The target was a DUF7793 domain-containing protein from Saprospira, possibly a single domain of it. The site addressed by the binder, a nanobody, consisted mostly of loops, with adjoining strand residues and a helix near the C terminus.

Target sequence: MAKEIQTEVGYLLQLGPNIAKEVYLVPEVKDIDMVKGHVQKGQEIFGAGGYCLSDIRKLKSISREVREYLKGHSTVIAAAILVNSGLSMMVGNLFIDISRPPYLARVFRKESAALKWLEEQGGILYSE

Starting nanobody: QVQLQESGGGLVQAGGSLRLSCAASGSISGIIQMGWYRQAPGKQRELVAVIFKEYTRYADSVKGRFTISRDNAKNTVYLQMDSLRPEDTAVYYCNAKDRDRGDGGYWGQGTQVTVSS

Predicted structure:
């Protein structure tokens, strides 16, 4: 059963026992207070370790302070970052920097390709 | 530091069976997931099966023929390979993902499986 959890910046969705999707629906995240609840709920649902699909297609900017906060709270094994073009691609590069080296992070334009890649890295999607 | 020891590979005729074992030792408290990958000559390494808690997933090419299982008391995962085909010929690698490592985790040295027609 998929669980969609609303946050101040978007929502979280459990795609499998070790795969989370996070969706940012705001154009920018200026300070840590905007994202603390989002991060906290993600940690409660998924724990440490795992695979993440980050849908940032609507996100145009994040502050340096938010980047550092996310970097300090990231525990993923691999991340697929879903972008369109333009500003979300630039923010996608910042999300790669959030990951703890050395981890696998890759940018995708199609969700299906991102999910296939996460499965190749060891992610488990819920069946049908 | 985690060490992974594979065993059980060998030569078998098509239609036969093999059981691979991978024993994990060392600093294993951080391991959250184990699995099997394989690499045939000239091809990229591919996922065969993964086990995480009670959940499993298999590559489409092996569904219904291979079964991954785990003995937590022995810190060992198994891959039961039935109805083997020549295309299953590869080096099989055990992999263990650790919550505190952001890389591909730990890998065994590999064990050769050769399926003759």
């Amino acid at each position: 059963m998929a669980k969609e959890i609303q946050t101040e910046v978007g929502y979280l969705l459990q795609l499998g026992p070790n795969i989370a999707k996070e969706v940012y629906l705001v154009p920018e995240v200026k300070d840590i207070d905007m994202v603390k609840g989002h991060v906290q709920k993600g940690q409660e649902i998924f724990g440490a370790g795992g695979y993440c699909l980050s849908d940032i297609r609507k996100l145009k900017s994040i502050s340096r302070e938010v980047r550092e906060y996310l970097k300090g709270h990231s525990t993923v094994i691999a991340a697929a970052i879903l972008v369109n073009s333009g500003l979300s691609m630039m923010v996608g590069n910042l999300f790669i920097d959030i990951s703890r080296p050395p981890y696998l992070a890759r940018v995708f334009r199609k969700e299906s390709a991102a999910l296939k890649w996460l499965e190749e890295q060891g992610g488990i999607l819920y069946s049908e | 530091q985690v060490q992974l020891q594979e065993s059980g590979g060998g030569l078998v005729q098509a239609g036969g069976s093999l059981r691979l074992s991978c024993a994990a030792s060392g600093s294993i408290s951080g391991i959250i997931q184990m699995g099997w990958y394989r690499q045939a000559p000239g091809k990229q390494r591919e996922l065969v099966a993964v086990i995480f808690k009670e959940y499993t997933r298999y590559a489409d090419s092996v569904k219904g023929r291979f079964t991954i299982s785990r003995d937590n008391a022995k810190n060992t995962v198994y891959l039961q390979m039935d109805s083997l085909r020549p295309e299953d010929t590869a080096v099989y690698y055990c992999n263990a993902k650790d919550r505190d490592r952001g890389d591909g985790g730990y890998w065994g040295q590999g064990t050769q499986v050769t399926v003759s027609s």

All structures and effects reported here were predicted by computation and, though plausible, were not checked by experiment. Residues were numbered sequentially along each chain, not by an antibody scheme. Each design was made from and compared with the best so far, called the working design.

The substitutions F52H/Y55E in CDR2 are expected to reduce affinity greatly. In the starting nanobody, Phe52 lay against target Pro17 and Asn18, and Tyr55 against target Pro17 and Ile124. The variant could not be placed reliably, perhaps because more polar side chains suited this largely nonpolar patch poorly.

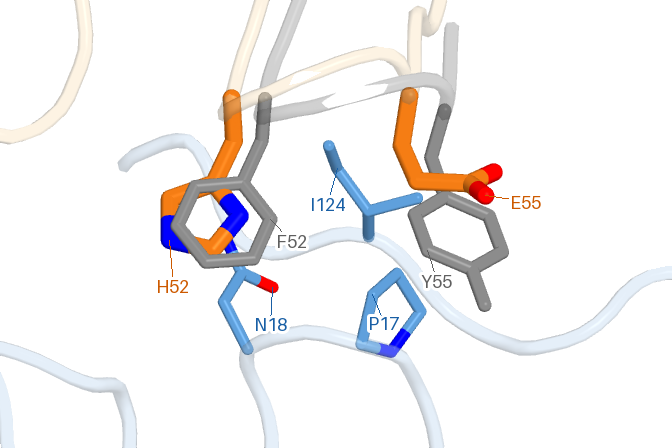
F52H/Y55E is shown near target Pro17, Asn18 and Ile124, with old side chains in gray, new ones in orange and target residues in blue. The close-ups each come from a single predicted structure, whose polar contacts are dashed; some don't hold up in repeat predictions, and the text doesn't count them.

F52S alone is also expected to reduce affinity greatly. No dependable binding mode emerged, suggesting that the small, polar serine could not replace the phenyl ring against target Pro17 and Asn18.

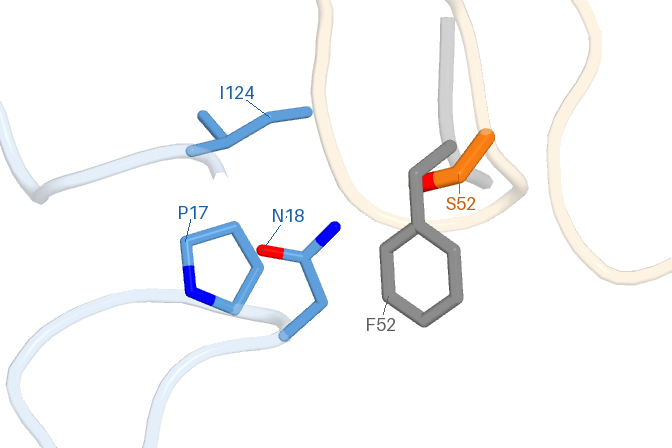
F52S is overlaid on the earlier pose beside target Pro17, Asn18 and Ile124.

For V50N/G102W/D103I, a large reduction in affinity is expected. Binder Val50 had rested on target Ile124, while Gly102 and Asp103 of CDR3 only grazed the surface around target Ile77 and Tyr103. The variant had no credible placement, which could reflect lost nonpolar contact, added bulk in CDR3, or both.

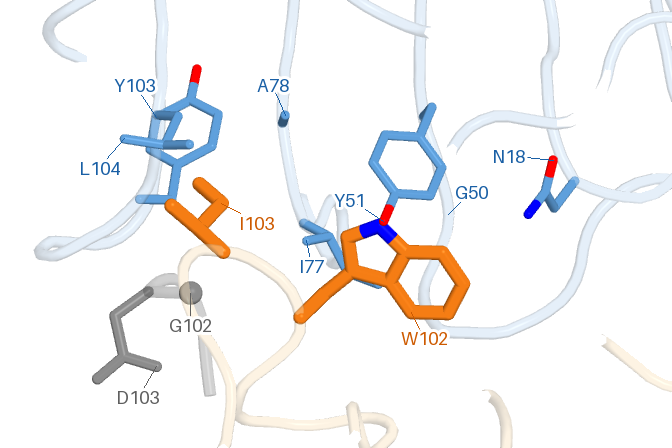
G102W/D103I is overlaid on the earlier pose near target Tyr51, Ile77, Tyr103 and Leu104.

Y55W is expected to enhance affinity, and it entered the working design. The tryptophan met the same target residues as the tyrosine, Pro17 and Ile124, so its larger ring probably covered these nonpolar side chains more fully.

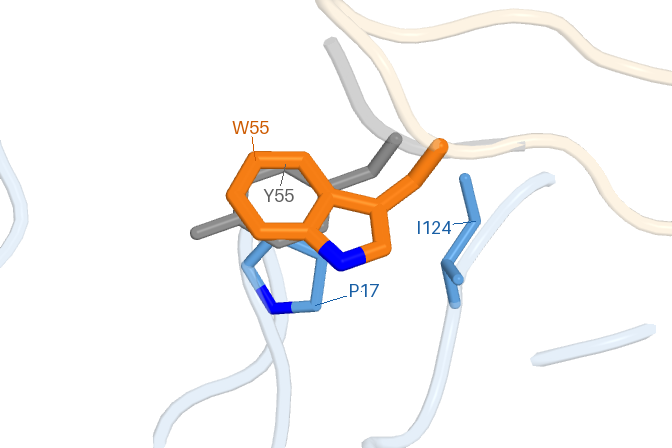
Y55W is shown with target Pro17 and Ile124.

R57K/D98T is expected to enhance affinity further, and both substitutions were retained. Binder Lys57 kept the arginine's salt bridge to target Glu119 and lay against target Ile124, whereas neither residue at binder position 98 made lasting contact. Elsewhere, binder Gln33 gained packing with target Tyr51, and binder Arg99 settled against target Ala48 and hydrogen-bonded to its backbone. Thr98 may have influenced the shape of CDR3, but the two substitutions were not tested separately.

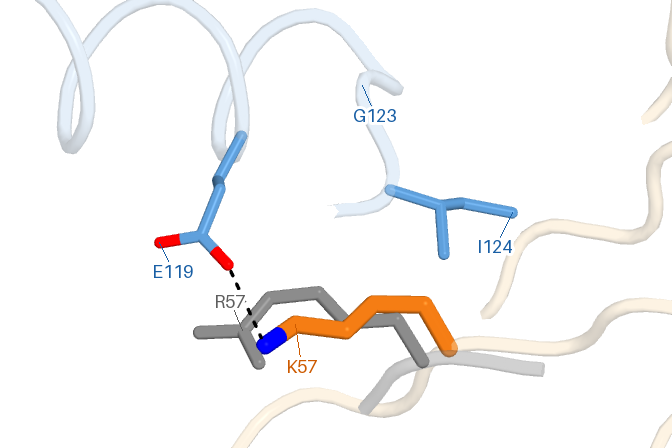
R57K is shown with target Glu119, Gly123 and Ile124.

Enhanced affinity is also expected from R99M/D100N/G102R, which was carried forward. Met99 gave up the arginine's hydrogen bond but extended its packing from target Ala48 and Thr75 to include Gly50 and Val76. Where Asp100 had only brushed target Pro102, Asn100 rested on it and hydrogen-bonded to the backbone of target Val76 through both main chain and side chain.

Binder Gly102 had by then formed a main-chain hydrogen bond with target Pro102, a role that passed to binder Arg101. The new Arg102 bonded to the backbone of target Arg100 and Pro101 and lay along target Arg100, Pro102 and Tyr103. Binder Tyr37 and Lys97 also gained bonds to the target backbone at Glu120 and Gln121, respectively. Better pairing with exposed backbone plausibly explained the gain, although no single substitution could be credited.

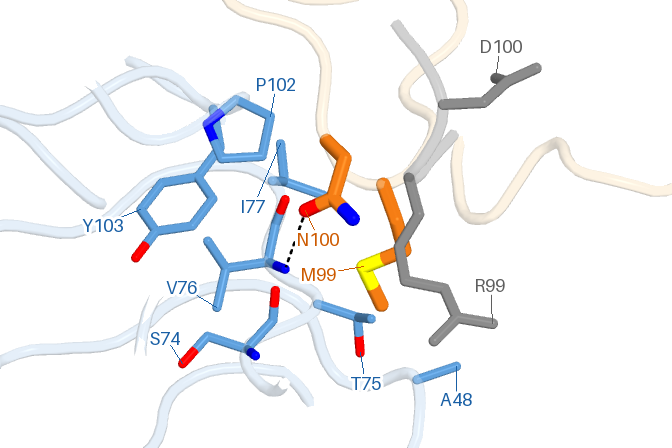
R99M/D100N is shown with target Ala48, Thr75, Val76 and Pro102.

V50I/R101Y/R102L is expected to reduce affinity sharply. Ile50 reached target Gly122 as well as Ile124, and Tyr101 traded the main-chain hydrogen bond for packing against target Pro102 and Tyr103. Leu102, whose side chain cannot donate hydrogen bonds, kept none of the arginine's contacts. The added packing apparently did not make up for these losses.

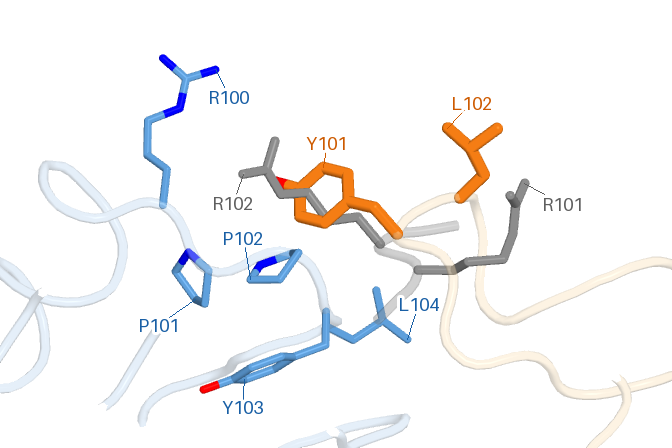
R101Y/R102L is shown with the target segment from Arg100 to Leu104.

F52Y is expected to leave affinity essentially unchanged and was not adopted. The ring still covered target Pro17 and Asn18, and its hydroxyl found no evident partner. Binder Met99 exchanged contact with target Val76 for Gly49.

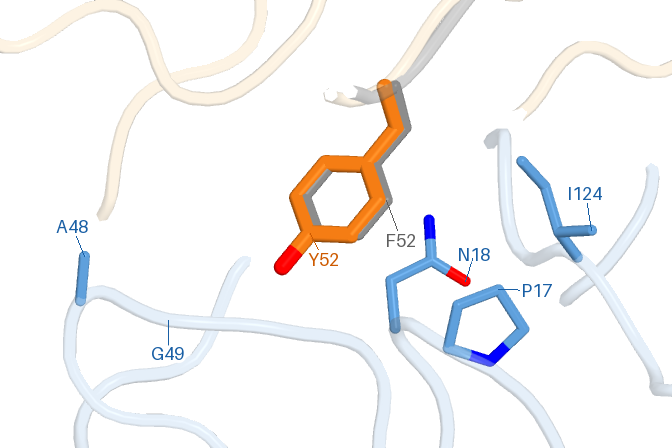
F52Y is shown with target Pro17, Asn18, Gly49 and Ile124.

A large reduction in affinity is expected from Q33Y/F52N/R101W. Binder Gln33 had hydrogen-bonded to target Asn18, Tyr51 and the backbone of Gly122, an arrangement that a bulky tyrosine was unlikely to reproduce. The design also removed the Phe52 ring and replaced Arg101, whose backbone had paired with target Pro102. No reliable complex was obtained to distinguish these effects.

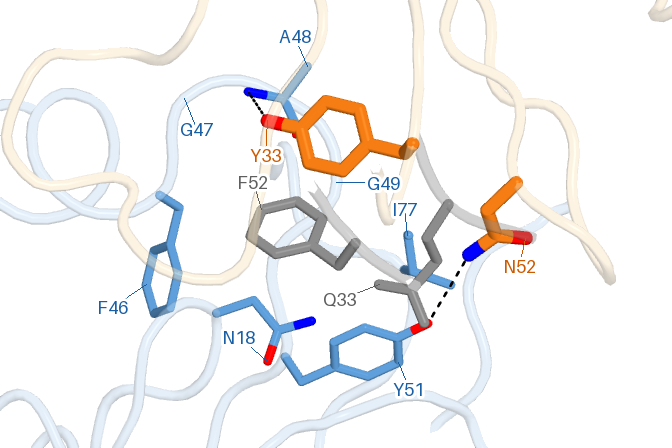
Q33Y/F52N is shown with target Asn18, Gly49, Tyr51 and Ile77.

W55M is expected to reduce affinity. In the working design, Trp55 now spanned target Pro17 and Tyr126, whereas methionine reached only Pro17. A broad aromatic face seemed to suit this position better than a flexible nonpolar chain.

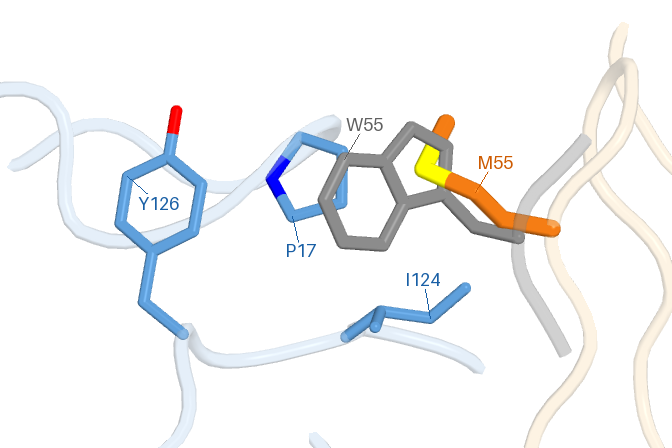
W55M is shown with target Pro17, Ile124 and Tyr126.

Together, K57N/T98D/R102G are expected to reduce affinity substantially. Asn57 stayed against target Ile124 but replaced the salt bridge to Glu119 with a hydrogen bond. Thr98 had skimmed target Ile77, and Asp98 made no stable contact. Gly102 offered only a main-chain bond to target Tyr103 in place of the arginine's network, and binder Tyr37 lost its bond to target Glu120. Removing either basic side chain could have contributed.

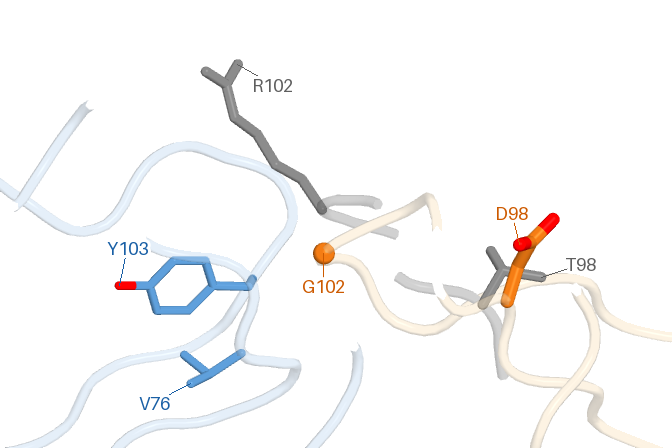
T98D/R102G is shown near target Val76 and Tyr103, with the old binder overlaid on the new pose.

F52I/W55F/T98L is expected to reduce affinity severely. The variant found no convincing position on the target. Because Thr98 had hardly engaged the surface, the likelier cause was reduced aromatic coverage of target Pro17, Asn18 and Tyr126 by binder positions 52 and 55.

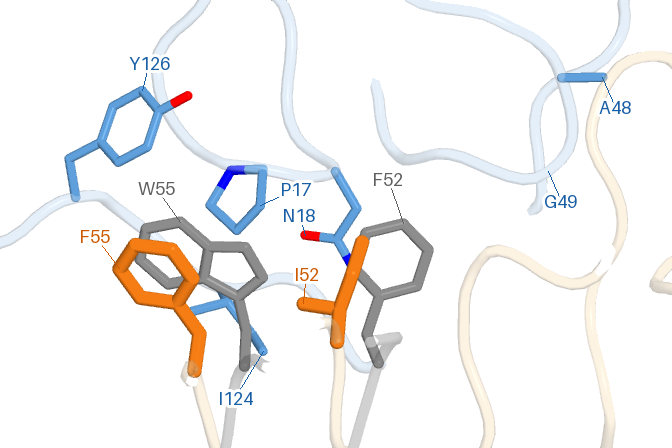
F52I/W55F is shown with target Pro17, Asn18, Ile124 and Tyr126.

Little change in affinity is expected from F52Y/T56R, and the working design was kept. Tyr52 again preserved the contacts with target Pro17 and Asn18, while neither threonine nor arginine at binder position 56 engaged the target consistently.

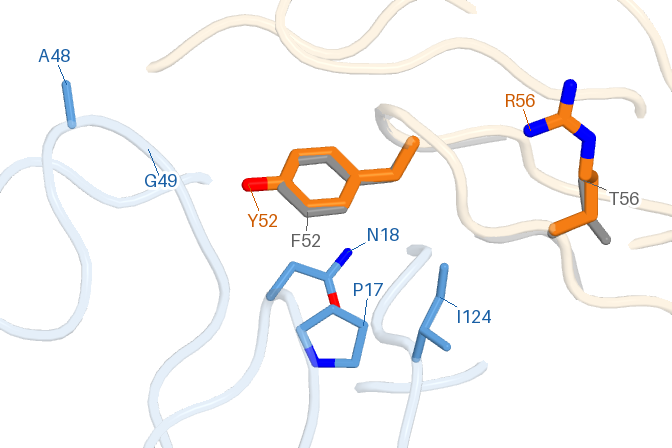
F52Y/T56R is shown with target Pro17, Asn18, Gly49 and Ile124.

I32E/Q33M/R102Y is expected to reduce affinity greatly. Ile32 had leaned on target Ile77, but the charged Glu32 merely brushed target Ala48. Met33 stayed against target Tyr51 without any of the glutamine's hydrogen bonds. Tyr102 left the arginine's partners to touch target Thr75 and bond to the backbone of Ser74. Binder Tyr37 and Lys97 also lost their bonds to target Glu120 and Gln121, suggesting widespread disruption.

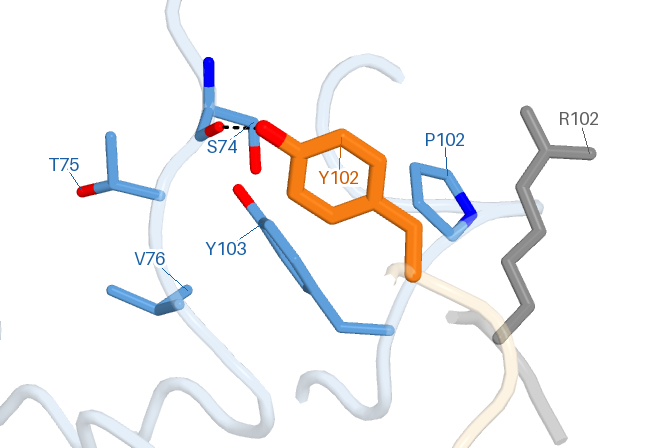
R102Y is shown near target Ser74, Thr75, Pro102 and Tyr103, with the old binder overlaid on the new pose.

With W55R/K97R/N100D, affinity is expected to be much reduced. Arg55 touched target Pro17 but not Tyr126, while Arg97 preserved the lysine's contacts with target Ile77 and Gln121. Asp100 disengaged from target Val76 and Pro102, the nanobody shifted, and its Arg101 lost the main-chain bond to Pro102. Unlike asparagine, aspartate cannot donate a side-chain hydrogen bond to a backbone carbonyl, which may have compounded the loss of tryptophan.

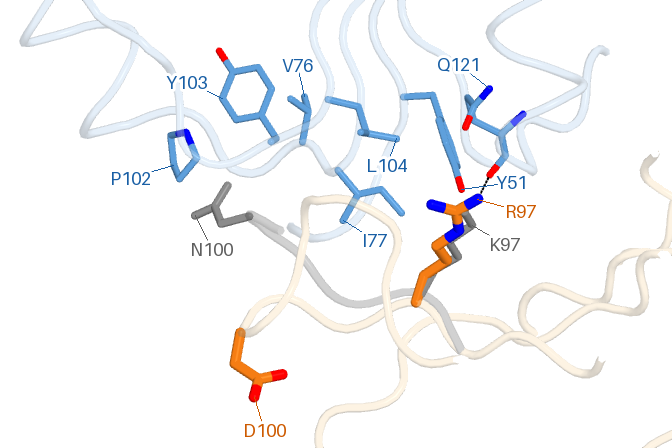
K97R/N100D is shown with target Val76, Ile77, Pro102 and Gln121.

F52L is expected to reduce affinity. Leucine still touched target Pro17 and Asn18, and binder Met99 lost target Val76 just as it had with the neutral F52Y, so the contacts did not explain the result. A flat ring may have fitted better than a branched chain.

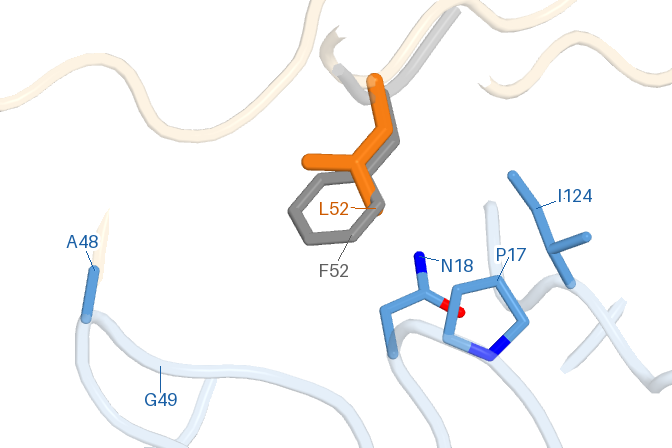
F52L is shown with target Pro17, Asn18, Gly49 and Ile124.

The best design overall carried Y55W/R57K/D98T/R99M/D100N/G102R. These substitutions are expected to enhance affinity greatly over the starting nanobody, although the interface was predicted with only moderate confidence.

Final nanobody: QVQLQESGGGLVQAGGSLRLSCAASGSISGIIQMGWYRQAPGKQRELVAVIFKEWTKYADSVKGRFTISRDNAKNTVYLQMDSLRPEDTAVYYCNAKTMNRRDGGYWGQGTQVTVSS

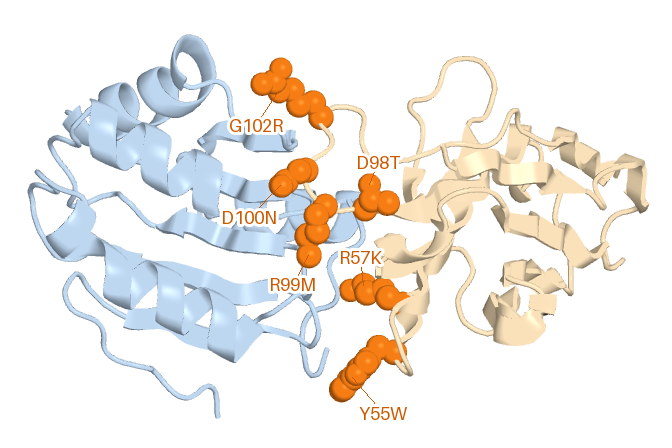
The whole final complex is shown with the target in pale blue, the binder in pale orange and side chains that differ from the start as orange spheres.

Overall, the predictions favored aromatic CDR2 residues around target Pro17: phenylalanine or tyrosine at binder position 52, and tryptophan at 55. These preferences were the best supported, because single substitutions tested them. Evidence from combined substitutions favored keeping the hydrogen-bonding Gln33, nonpolar Ile32 and Val50 against target Ile77 and Ile124, and a basic residue at 57 opposite target Glu119. In CDR3, the preferred combination was Met99 for packing, with Lys97, Asn100 and Arg102 donating hydrogen bonds to the target backbone, aided by the main chain of Arg101 and by framework Tyr37.

The predictions disfavored small or aliphatic residues at binder position 52 and methionine at 55, as well as combinations that removed the amides at 33 and 100 or the arginine at 102.